A small protein offers an antibody little surface to hold, and this site on a glutaredoxin from Pseudoteredinibacter is chemically mixed. Its loops, strands and helices place greasy side chains beside amides and charged groups. A binder must cover the former while giving the latter partners to make up for the water they lose. The binder here is an antibody Fv, with residues numbered sequentially along each chain. Every structure and outcome that follows is a computational prediction, and none is a measurement.

The target sequence is: MSRMTKANILTLYQQSLCPYCIKTRKAIKRLDLKITMKDVGFSGKVRQELIKGGGKSQVPCLRIEGKNQATQWLYESADIIRYLESLKSASA

The starting design is: VH: DVQLQESGPSLVKPSQTLSLTCSVTGDSISRGIWSWIRKFPGNRLEYMGYVYLSGYTSYNPSLKSRISITRDTSKNQYYLDLNSVTTEDTATYYCANGPQLYWGQGTLVTVSA VL: DIVLTQSPATLSVTPGNSVSLSCRASQSVDDFFHWYQQKSHESPRLLIKYASESMSGIPSRFRGRGRGTRFRLSINSVETEDFGMYFCQQTASPLVTFGGGTKLEIK

Co-folded model of the target and the binder:
């Protein structure tokens, strides 16, 4: 395994009644992960953050911030869940 | 600012369909979540359901066989149809955008013979 | 269904005194929990979102706390404009539910 040099900071952009957001939050709880949540439905500022960073207003979207890496904006609940599951199996 | 206004009959007979319109200004109903909520005599609130994105709906299971929420994006309106009403459906009906930041003024609908 | 139980049903208070309203959830809703105020002849008004985040324009005397299954709304130094109904709401599940309400009235 190559050298690990990062501690990723995870932020989930979501809306509480969005069906795919509900599915993603259930997966986060099942995996016992602590992830910062931002609600695009209550704040135009949060919605603009998502659009500027990720390029579209779609939720859910996971913002992944790592050391010495470009911030990644991951869309699609299935892809987000797969990423989060990979974190649990890849612990050093 | 987003404004919502309910319109429709104030009196409906049992077994008929209750039909309400929510007219929205200040935002497009093609975005976000658009809900119907009712308040019974005695101050109990019930979330009835919502329409999302291009037509996804989610309904309260207790109403699922009787409720329909639809929308007309060209008129920026969305609608409630509640079939086979009884006197127990007497309530003040509100439209609201989810996450329920903006609410209509509410309209009292009485179900009576 | 996630049942929200509000207590007390009625709170009588003299203006200037402080009160605390309770809401309990039958299962965890994390912080997907909100407080509404409804005055006579008005629509509900969102006061506090996500258990503790005050909406713009809400007086600082309103404070929400809690996570999981136990939530409180505190009103420091109640003013006459604060009388009315207070409802809790959860949005943690696809079926949104409300508490039965607490009536805040003048003593």
């Amino acid at each position: 395994m190559s050298r690990m040099t990062k501690a990723n900071i995870l932020t989930l952009y979501q809306q509480s009644l969005c069906p795919y957001c509900i599915k993603t939050r259930k997966a986060i709880k099942r995996l016992d992960l602590k992830i910062t949540m931002k609600d695009v439905g209550f704040s135009g500022k949060v919605r603009q953050e998502l659009i500027k960073g990720g390029g579209k207003s779609q939720v859910p979207c996971l913002r992944i911030e790592g050391k010495n890496q470009a911030t990644q904006w991951l869309y699609e609940s299935a892809d987000i869940i797969r990423y989060l599951e990979s974190l649990k199996s890849a612990s050093a | 600012d987003v404004q919502l206004q309910e319109s429709g009959p104030s009196l409906v007979k049992p077994s008929q369909t209750l039909s309400l319109t929510c007219s929205v200004t200040g935002d497009s109903i093609s975005r976000g979540i658009w809900s119907w909520i009712r308040k019974f005599p005695g101050n109990r609130l019930e979330y009835m359901g919502y329409v999302y994105l291009s037509g996804y709906t989610s309904y309260n299971p207790s109403l699922k066989s009787r409720i329909s929420i639809t929308r007309d994006t060209s008129k920026n309106q969305y609608y409630l149809d509640l079939n086979s009403v009884t006197t127990e459906d007497t309530a003040t009906y509100y439209c609201a955008n989810g996450p329920q930041l903006y609410w209509g003024q509410g309209t009292l609908v009485t179900v009576s013979a | 269904d996630i049942v929200l139980t509000q207590s007390p049903a009625t709170l009588s208070v003299t203006p200037g005194n402080s009160v605390s309203l309770s809401c309990r959830a039958s299962q965890s809703v994390d912080d997907f929990f909100h407080w509404y105020q409804q005055k006579s002849h008005e629509s509900p008004r969102l006061l506090i979102k996500y258990a503790s985040e005050s909406m713009s324009g809400i007086p600082s005397r309103f404070r929400g706390r809690g996570r999981g299954t136990r939530f409180r709304l505190s009103i420091n130094s109640v003013e006459t404009e604060d009388f009315g109904m207070y409802f809790c709401q959860q949005t943690a599940s696809p079926l949104v539910t409300f508490g039965g309400g607490t009536k805040l009235e003048i003593k």

In the starting model, heavy-chain Ile33 and Tyr50 and light-chain Thr91 and Val96 gather around target Leu17, and heavy-chain Tyr52 lies against target Cys18 and Pro19. Target Phe42 meets heavy-chain Pro99 and light-chain His34, Leu46, Lys49 and Tyr50, the last of which also hydrogen-bonds to target Asp39. Each step applies its mutations to the best design so far and is judged against that design.

The first step combines heavy-chain Ile33 to Val, Tyr52 to Met and Tyr56 to Asn with light-chain Phe32 to Tyr. In silico, these mutations should lower affinity for the target. Ile33 had covered target Gln15 and Leu17, Tyr52 had covered Cys18 and Pro19, and Phe32 had lain against Gln14, Ser16 and Arg25, while Tyr56 had no lasting contact. The variant has no reliable bound arrangement, so its contacts cannot be read. A shorter side chain and a lost ring may loosen the fit, but no single mutation can be blamed.

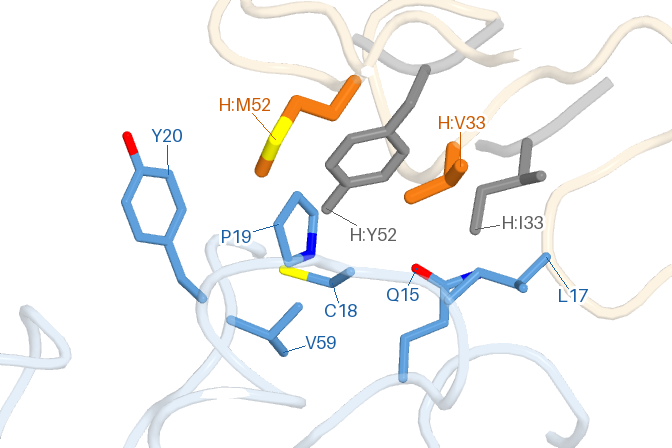
Heavy-chain Tyr52 to Met and Ile33 to Val near target Gln15, Leu17, Cys18 and Pro19, with old side chains in gray, new ones in orange and target residues in blue. The close-ups each come from a single predicted structure, whose polar contacts are dashed; some don't hold up in repeat predictions, and the text doesn't count them.

Applied to this binder, light-chain Lys49 to Gln is predicted to be detrimental to binding. This framework lysine rests against target Phe42, and with glutamine the complex can no longer be modelled with confidence. Lysine can lay its long hydrocarbon stem along an aromatic ring and offer it a positive charge, so the shorter, neutral glutamine may be a poorer partner. The starting design stays in place.

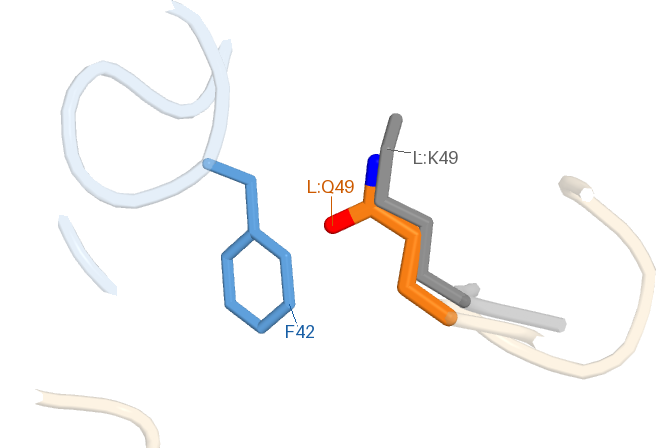
Light-chain Lys49 to Gln beside target Phe42.

Heavy-chain Ile33 to Leu, Pro99 to Asn and Leu101 to Val, together with light-chain Met55 to Phe, make a probable improvement in binding. Leu33 keeps the contacts with target Gln15 and Leu17. Pro99, in the third heavy-chain loop, had only leaned on target Gly41 and Phe42; asparagine does the same and also hydrogen-bonds to Gln15 and Asp39, as an amide with both donor and acceptor can. Val101 and Phe55 both reach target Phe42, which their predecessors did not steadily touch.

Elsewhere, heavy-chain Tyr47 replaces Tyr50 in packing against target Leu17, and light-chain Pro94 eases away from target Ile22. New polar pairing and fuller enclosure of Phe42 plausibly explain the gain, though this step cannot divide the credit. All four mutations are carried forward.

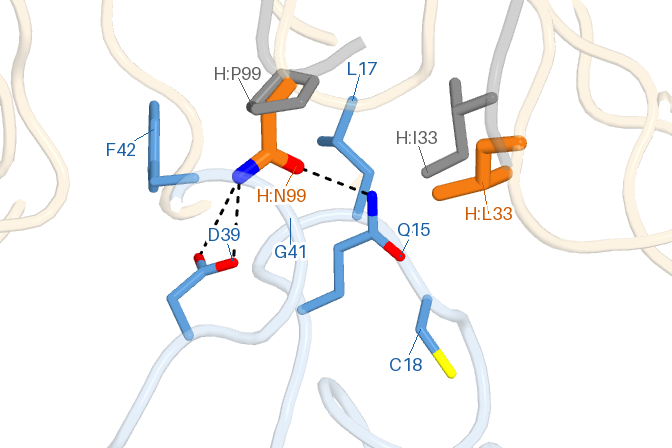
Heavy-chain Pro99 to Asn and Ile33 to Leu among target Gln15, Leu17, Asp39, Gly41 and Phe42.

For the variant carrying heavy-chain Gly98 to Gln, the predicted verdict is an impaired binder. Glycine only grazes target Gln15 and Leu17, whereas glutamine lies against Gln15 and hydrogen-bonds to it, while heavy-chain Tyr47 loses touch with Leu17. The added bond evidently does not pay for the change. Perhaps the loop needs the small size or backbone freedom of glycine next to Asn99.

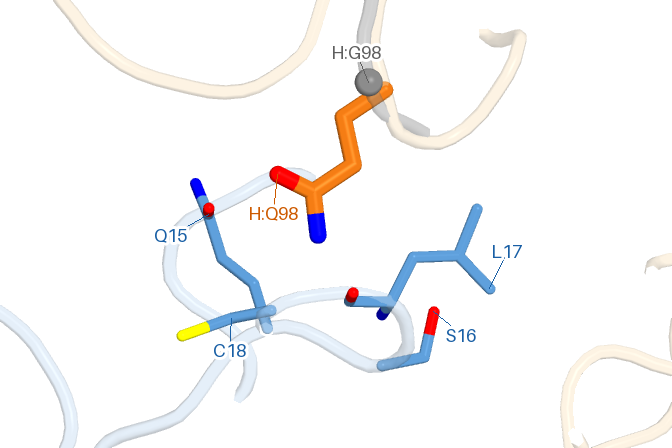
Heavy-chain Gly98 to Gln near target Gln15, Ser16, Leu17 and Cys18.

In silico, heavy-chain Tyr50 to Arg, Leu53 to Ser and Gly98 to Arg, with light-chain Ser93 to Gly, should lower affinity sharply. Tyr50 had hydrogen-bonded to the backbone of target Leu17 and rested on Pro19. The other residues had been marginal, with Leu53 near target Gln58, Gly98 near Gln15 and Leu17, and Ser93 near Leu17. No dependable complex emerges. Bulky, charged arginines around a leucine are a likely difficulty, although neither is tested alone.

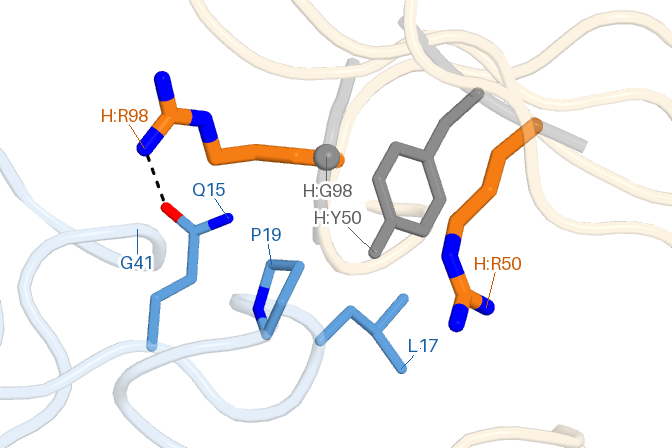
Heavy-chain Gly98 to Arg and Tyr50 to Arg near target Gln15, Leu17, Pro19 and Gly41.

Applied by itself, light-chain Phe55 to Ser is predicted to be detrimental to binding. The phenylalanine, in the second light-chain loop, lies against target Phe42, and the small, polar serine makes no lasting contact with the target. Since nothing else is mutated, this supports the inference that nonpolar bulk here helps to bury the target's ring. Phe55 is retained.

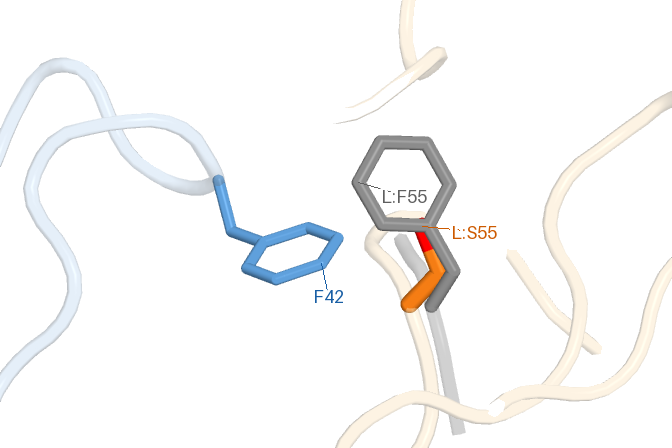
Light-chain Phe55 to Ser beside target Phe42.

Heavy-chain Tyr50 to Phe and Asn99 to Leu, joined by light-chain Phe32 to Tyr and Ser93 to Asp, amount to a probable large impairment. Phe50 still meets target Pro19 but lacks the hydroxyl that bonded to the Leu17 backbone. Leu99 touches target Ser16, Leu17 and Phe42, yet cannot hydrogen-bond to Gln15 or Asp39. Tyr32 keeps its contacts with target Ser16 and Arg25 and adds a hydrogen bond to the arginine, while Asp93 only brushes Leu17 and Ile22.

Light-chain Pro94 also regains target Ile22, and heavy-chain Tyr47 loses Leu17. The forfeited heavy-chain hydrogen bonds seem the likeliest cause of the decline, since polar groups covered without a partner are costly, but the mutations are not separated.

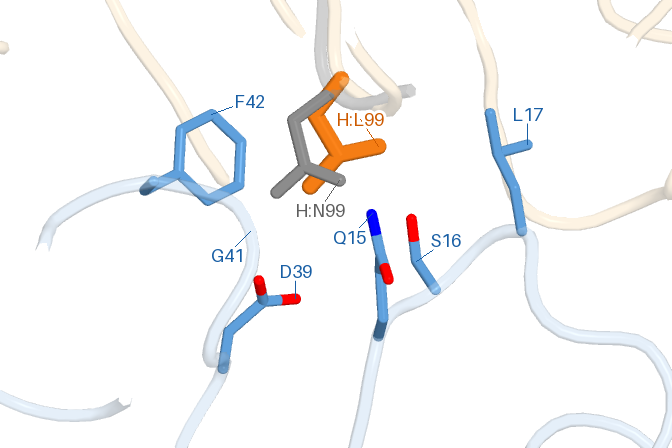
Heavy-chain Asn99 to Leu among target Gln15, Ser16, Leu17, Asp39 and Phe42.

With heavy-chain Gly55 to Asp, the predicted verdict is an improved binder. Neither residue makes steady contact with the target from this place in the second heavy-chain loop, and heavy-chain Tyr47 actually slips off target Leu17. The contacts do not explain the gain; an effect on loop shape or a distant attraction to the basic target is only conjecture. Asp55 joins the best design so far.

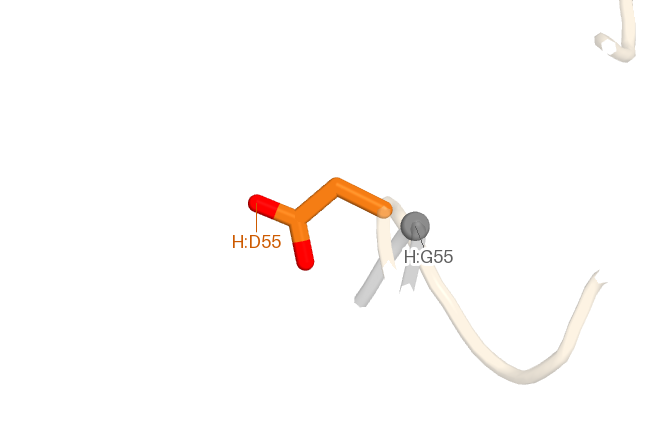
Heavy-chain Gly55 to Asp, with no target residue close enough to be drawn.

In silico, heavy-chain Arg31 to Tyr, Tyr50 to Trp, Tyr52 to Gly and Gly98 to Pro should together lower affinity greatly. Tyr31 removes a positive charge from the vicinity of target Arg47 but only skims that residue and Ser57. Trp50 meets target Pro19 and gives up the bond to the Leu17 backbone. Gly52 abandons target Cys18 and Pro19, and heavy-chain Tyr56 also loses Pro19. Pro98 remains a marginal contact, now near target Gln15 and Gly41. Dismantling the tyrosine cover over Leu17 to Pro19 probably outweighs any relief of repulsion, though a rigid proline may contribute.

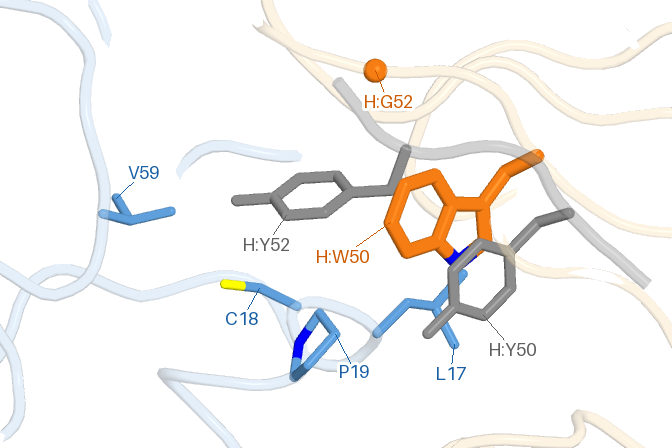
Heavy-chain Tyr50 to Trp and Tyr52 to Gly near target Leu17, Cys18, Pro19 and Val59.

Applied to the best design so far, the reversion of heavy-chain Leu33 to Ile is predicted to be neutral for binding. Leucine here touches target Gln15, Leu17 and Cys18, and isoleucine only Leu17. Heavy-chain Tyr47 returns to Leu17, while a salt bridge between heavy-chain Asp27 and target Arg47 disappears. Either isomer appears to supply adequate nonpolar cover, which suggests that this position was not the main source of the earlier gain. Leu33 stays.

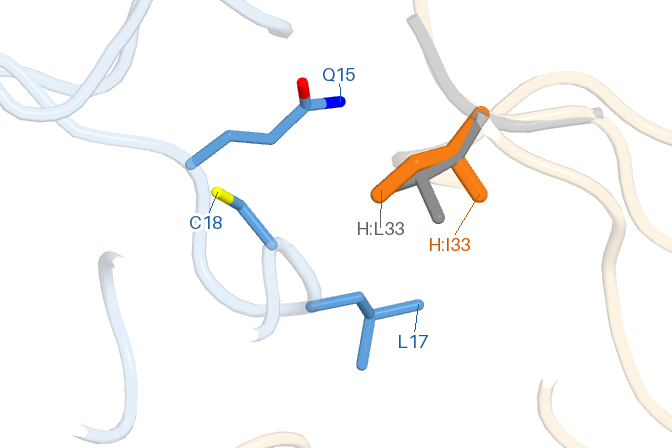
Heavy-chain Leu33 to Ile beside target Gln15, Leu17 and Cys18.

Heavy-chain Asn99 to His is a probable large impairment to binding. Histidine still touches target Gln15, Gly41 and Phe42 and spreads onto Ser16 and Asp39. It keeps a hydrogen bond to Asp39, but trades the one to Gln15 for one to Ser16. Broader contact is therefore no guarantee of a better fit. Taken with the leucine variant, this suggests that the position calls for the size and bonding geometry of a compact amide that can reach both Gln15 and Asp39.

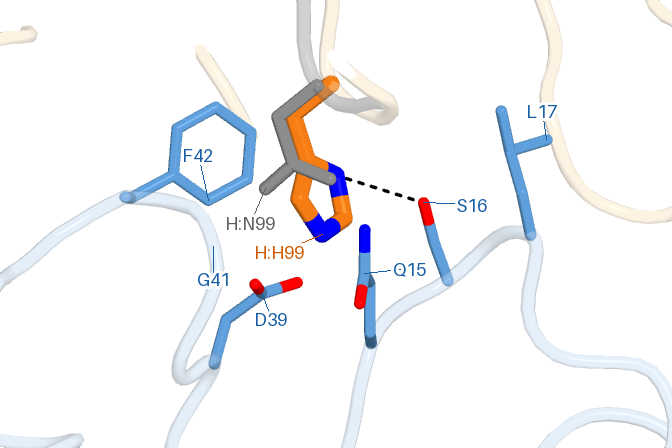
Heavy-chain Asn99 to His among target Gln15, Ser16, Asp39, Gly41 and Phe42.

For light-chain Pro94 to Leu, the predicted verdict is an equivalent binder. Proline, in the third light-chain loop, makes only glancing contact with target Ile22 at this stage, and leucine settles against it. The pairing is chemically sensible, but it may be too peripheral to matter, or may be offset by the loss of proline's rigidity. Pro94 is kept.

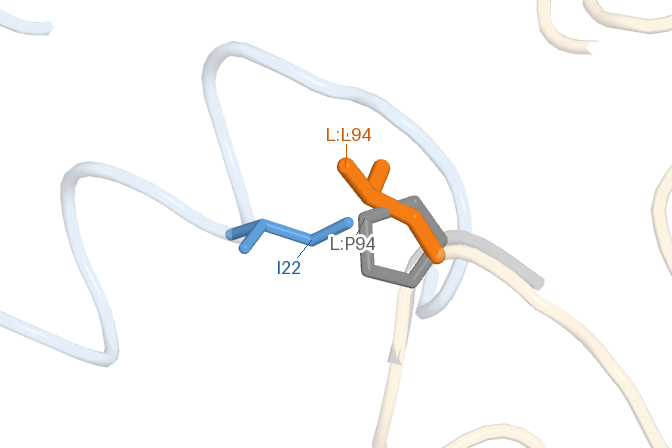
Light-chain Pro94 to Leu beside target Ile22.

In silico, light-chain Phe55 to Trp should not appreciably alter affinity. Both rings rest against target Phe42, and the salt bridge from heavy-chain Asp27 to target Arg47 is absent in the variant. Set beside the serine result, this suggests that a phenyl ring already provides the useful cover and a larger ring adds nothing. Phe55 remains.

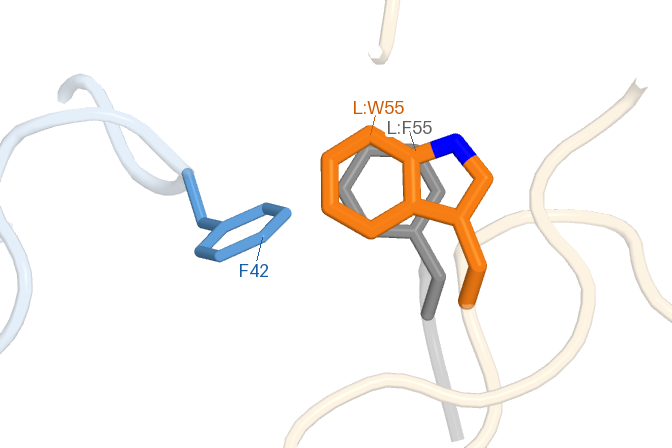
Light-chain Phe55 to Trp beside target Phe42.

Applied together, heavy-chain Ile29 to Val and Arg31 to Asp and light-chain Phe55 to Met and Pro94 to Ala are predicted to be detrimental to binding. Position 29 stays clear of the target. Asp31 removes the like charge near target Arg47 and hydrogen-bonds to Ser57, and heavy-chain Asn99 gains a bond to the backbone of target Gly41. Met55 still touches target Phe42, and Ala94, like proline, scarcely reaches Ile22. These contacts do not account for the decline. Methionine may cover Phe42 less well than a ring does, but that possibility is not isolated.

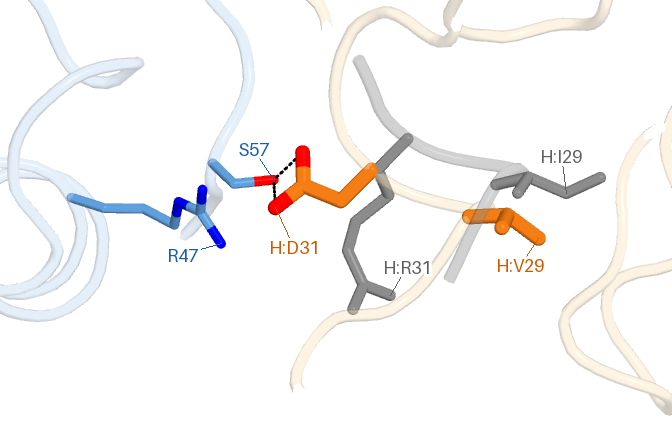
Heavy-chain Arg31 to Asp and Ile29 to Val, shown with target Arg47 and Ser57.

Light-chain Ala92 to Leu is a probable improvement in binding. Alanine has no steady contact with the target, leucine just reaches target Arg25, and the salt bridge between heavy-chain Asp27 and target Arg47 is lost. So faint a contact hardly explains the gain, although leucine might shelter the arginine's hydrocarbon stem or steady its own loop. The mutation is kept.

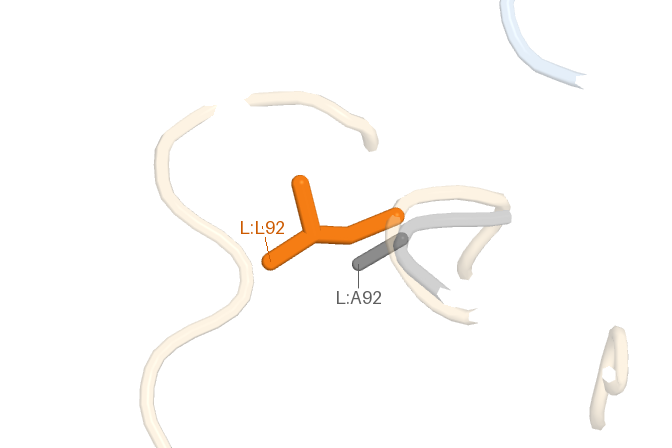
Light-chain Ala92 to Leu, with no target residue close enough to be drawn.

The resulting design is the best overall, with a confidently modelled interface and far better predicted binding than the start. It carries heavy-chain Ile33 to Leu, Gly55 to Asp, Pro99 to Asn and Leu101 to Val, and light-chain Met55 to Phe and Ala92 to Leu.

Its sequence is: VH: DVQLQESGPSLVKPSQTLSLTCSVTGDSISRGLWSWIRKFPGNRLEYMGYVYLSDYTSYNPSLKSRISITRDTSKNQYYLDLNSVTTEDTATYYCANGNQVYWGQGTLVTVSA VL: DIVLTQSPATLSVTPGNSVSLSCRASQSVDDFFHWYQQKSHESPRLLIKYASESFSGIPSRFRGRGRGTRFRLSINSVETEDFGMYFCQQTLSPLVTFGGGTKLEIK

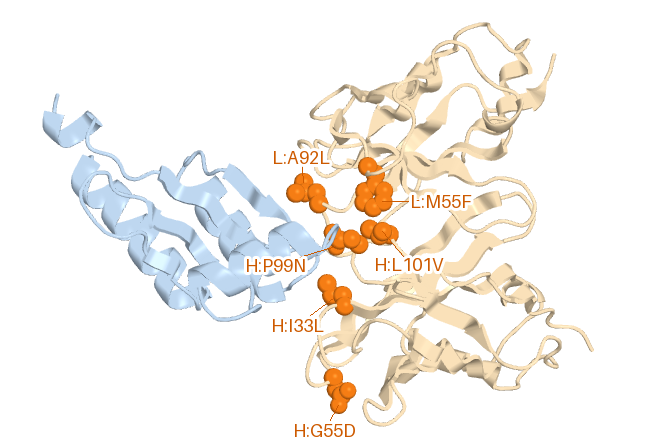
The whole final complex, with the target in pale blue, the binder in pale orange and the side chains that differ from the start as orange spheres.

For this target, the predictions favor close cover of two nonpolar patches, with precise hydrogen bonding between them. Target Phe42 is best enclosed by heavy-chain Val101 and light-chain Leu46, Lys49, Tyr50 and an aromatic residue at 55. The stretch from target Leu17 to Pro19 suits heavy-chain Leu or Ile at 33 and tyrosines at 50, 52 and 56, helped by light-chain Val96, with the heavy-chain Tyr50 hydroxyl bonded to the Leu17 backbone. Between the patches, heavy-chain Asn99 pairs with target Gln15 and Asp39, and light-chain Tyr50 with Gln14 and Asp39. Heavy-chain Asp55 and light-chain Leu92 are also favored, for reasons the contacts leave open.

On single mutations, the predictions advise against Gln for heavy-chain Gly98, His for heavy-chain Asn99, Gln for light-chain Lys49 and Ser for light-chain Phe55. Replacing the heavy-chain tyrosines also looks unfavorable, though only combined mutations test this. Extra bulk against target Ile22 or Phe42 brings no predicted gain, and an added hydrogen bond is not by itself a sign of a better design.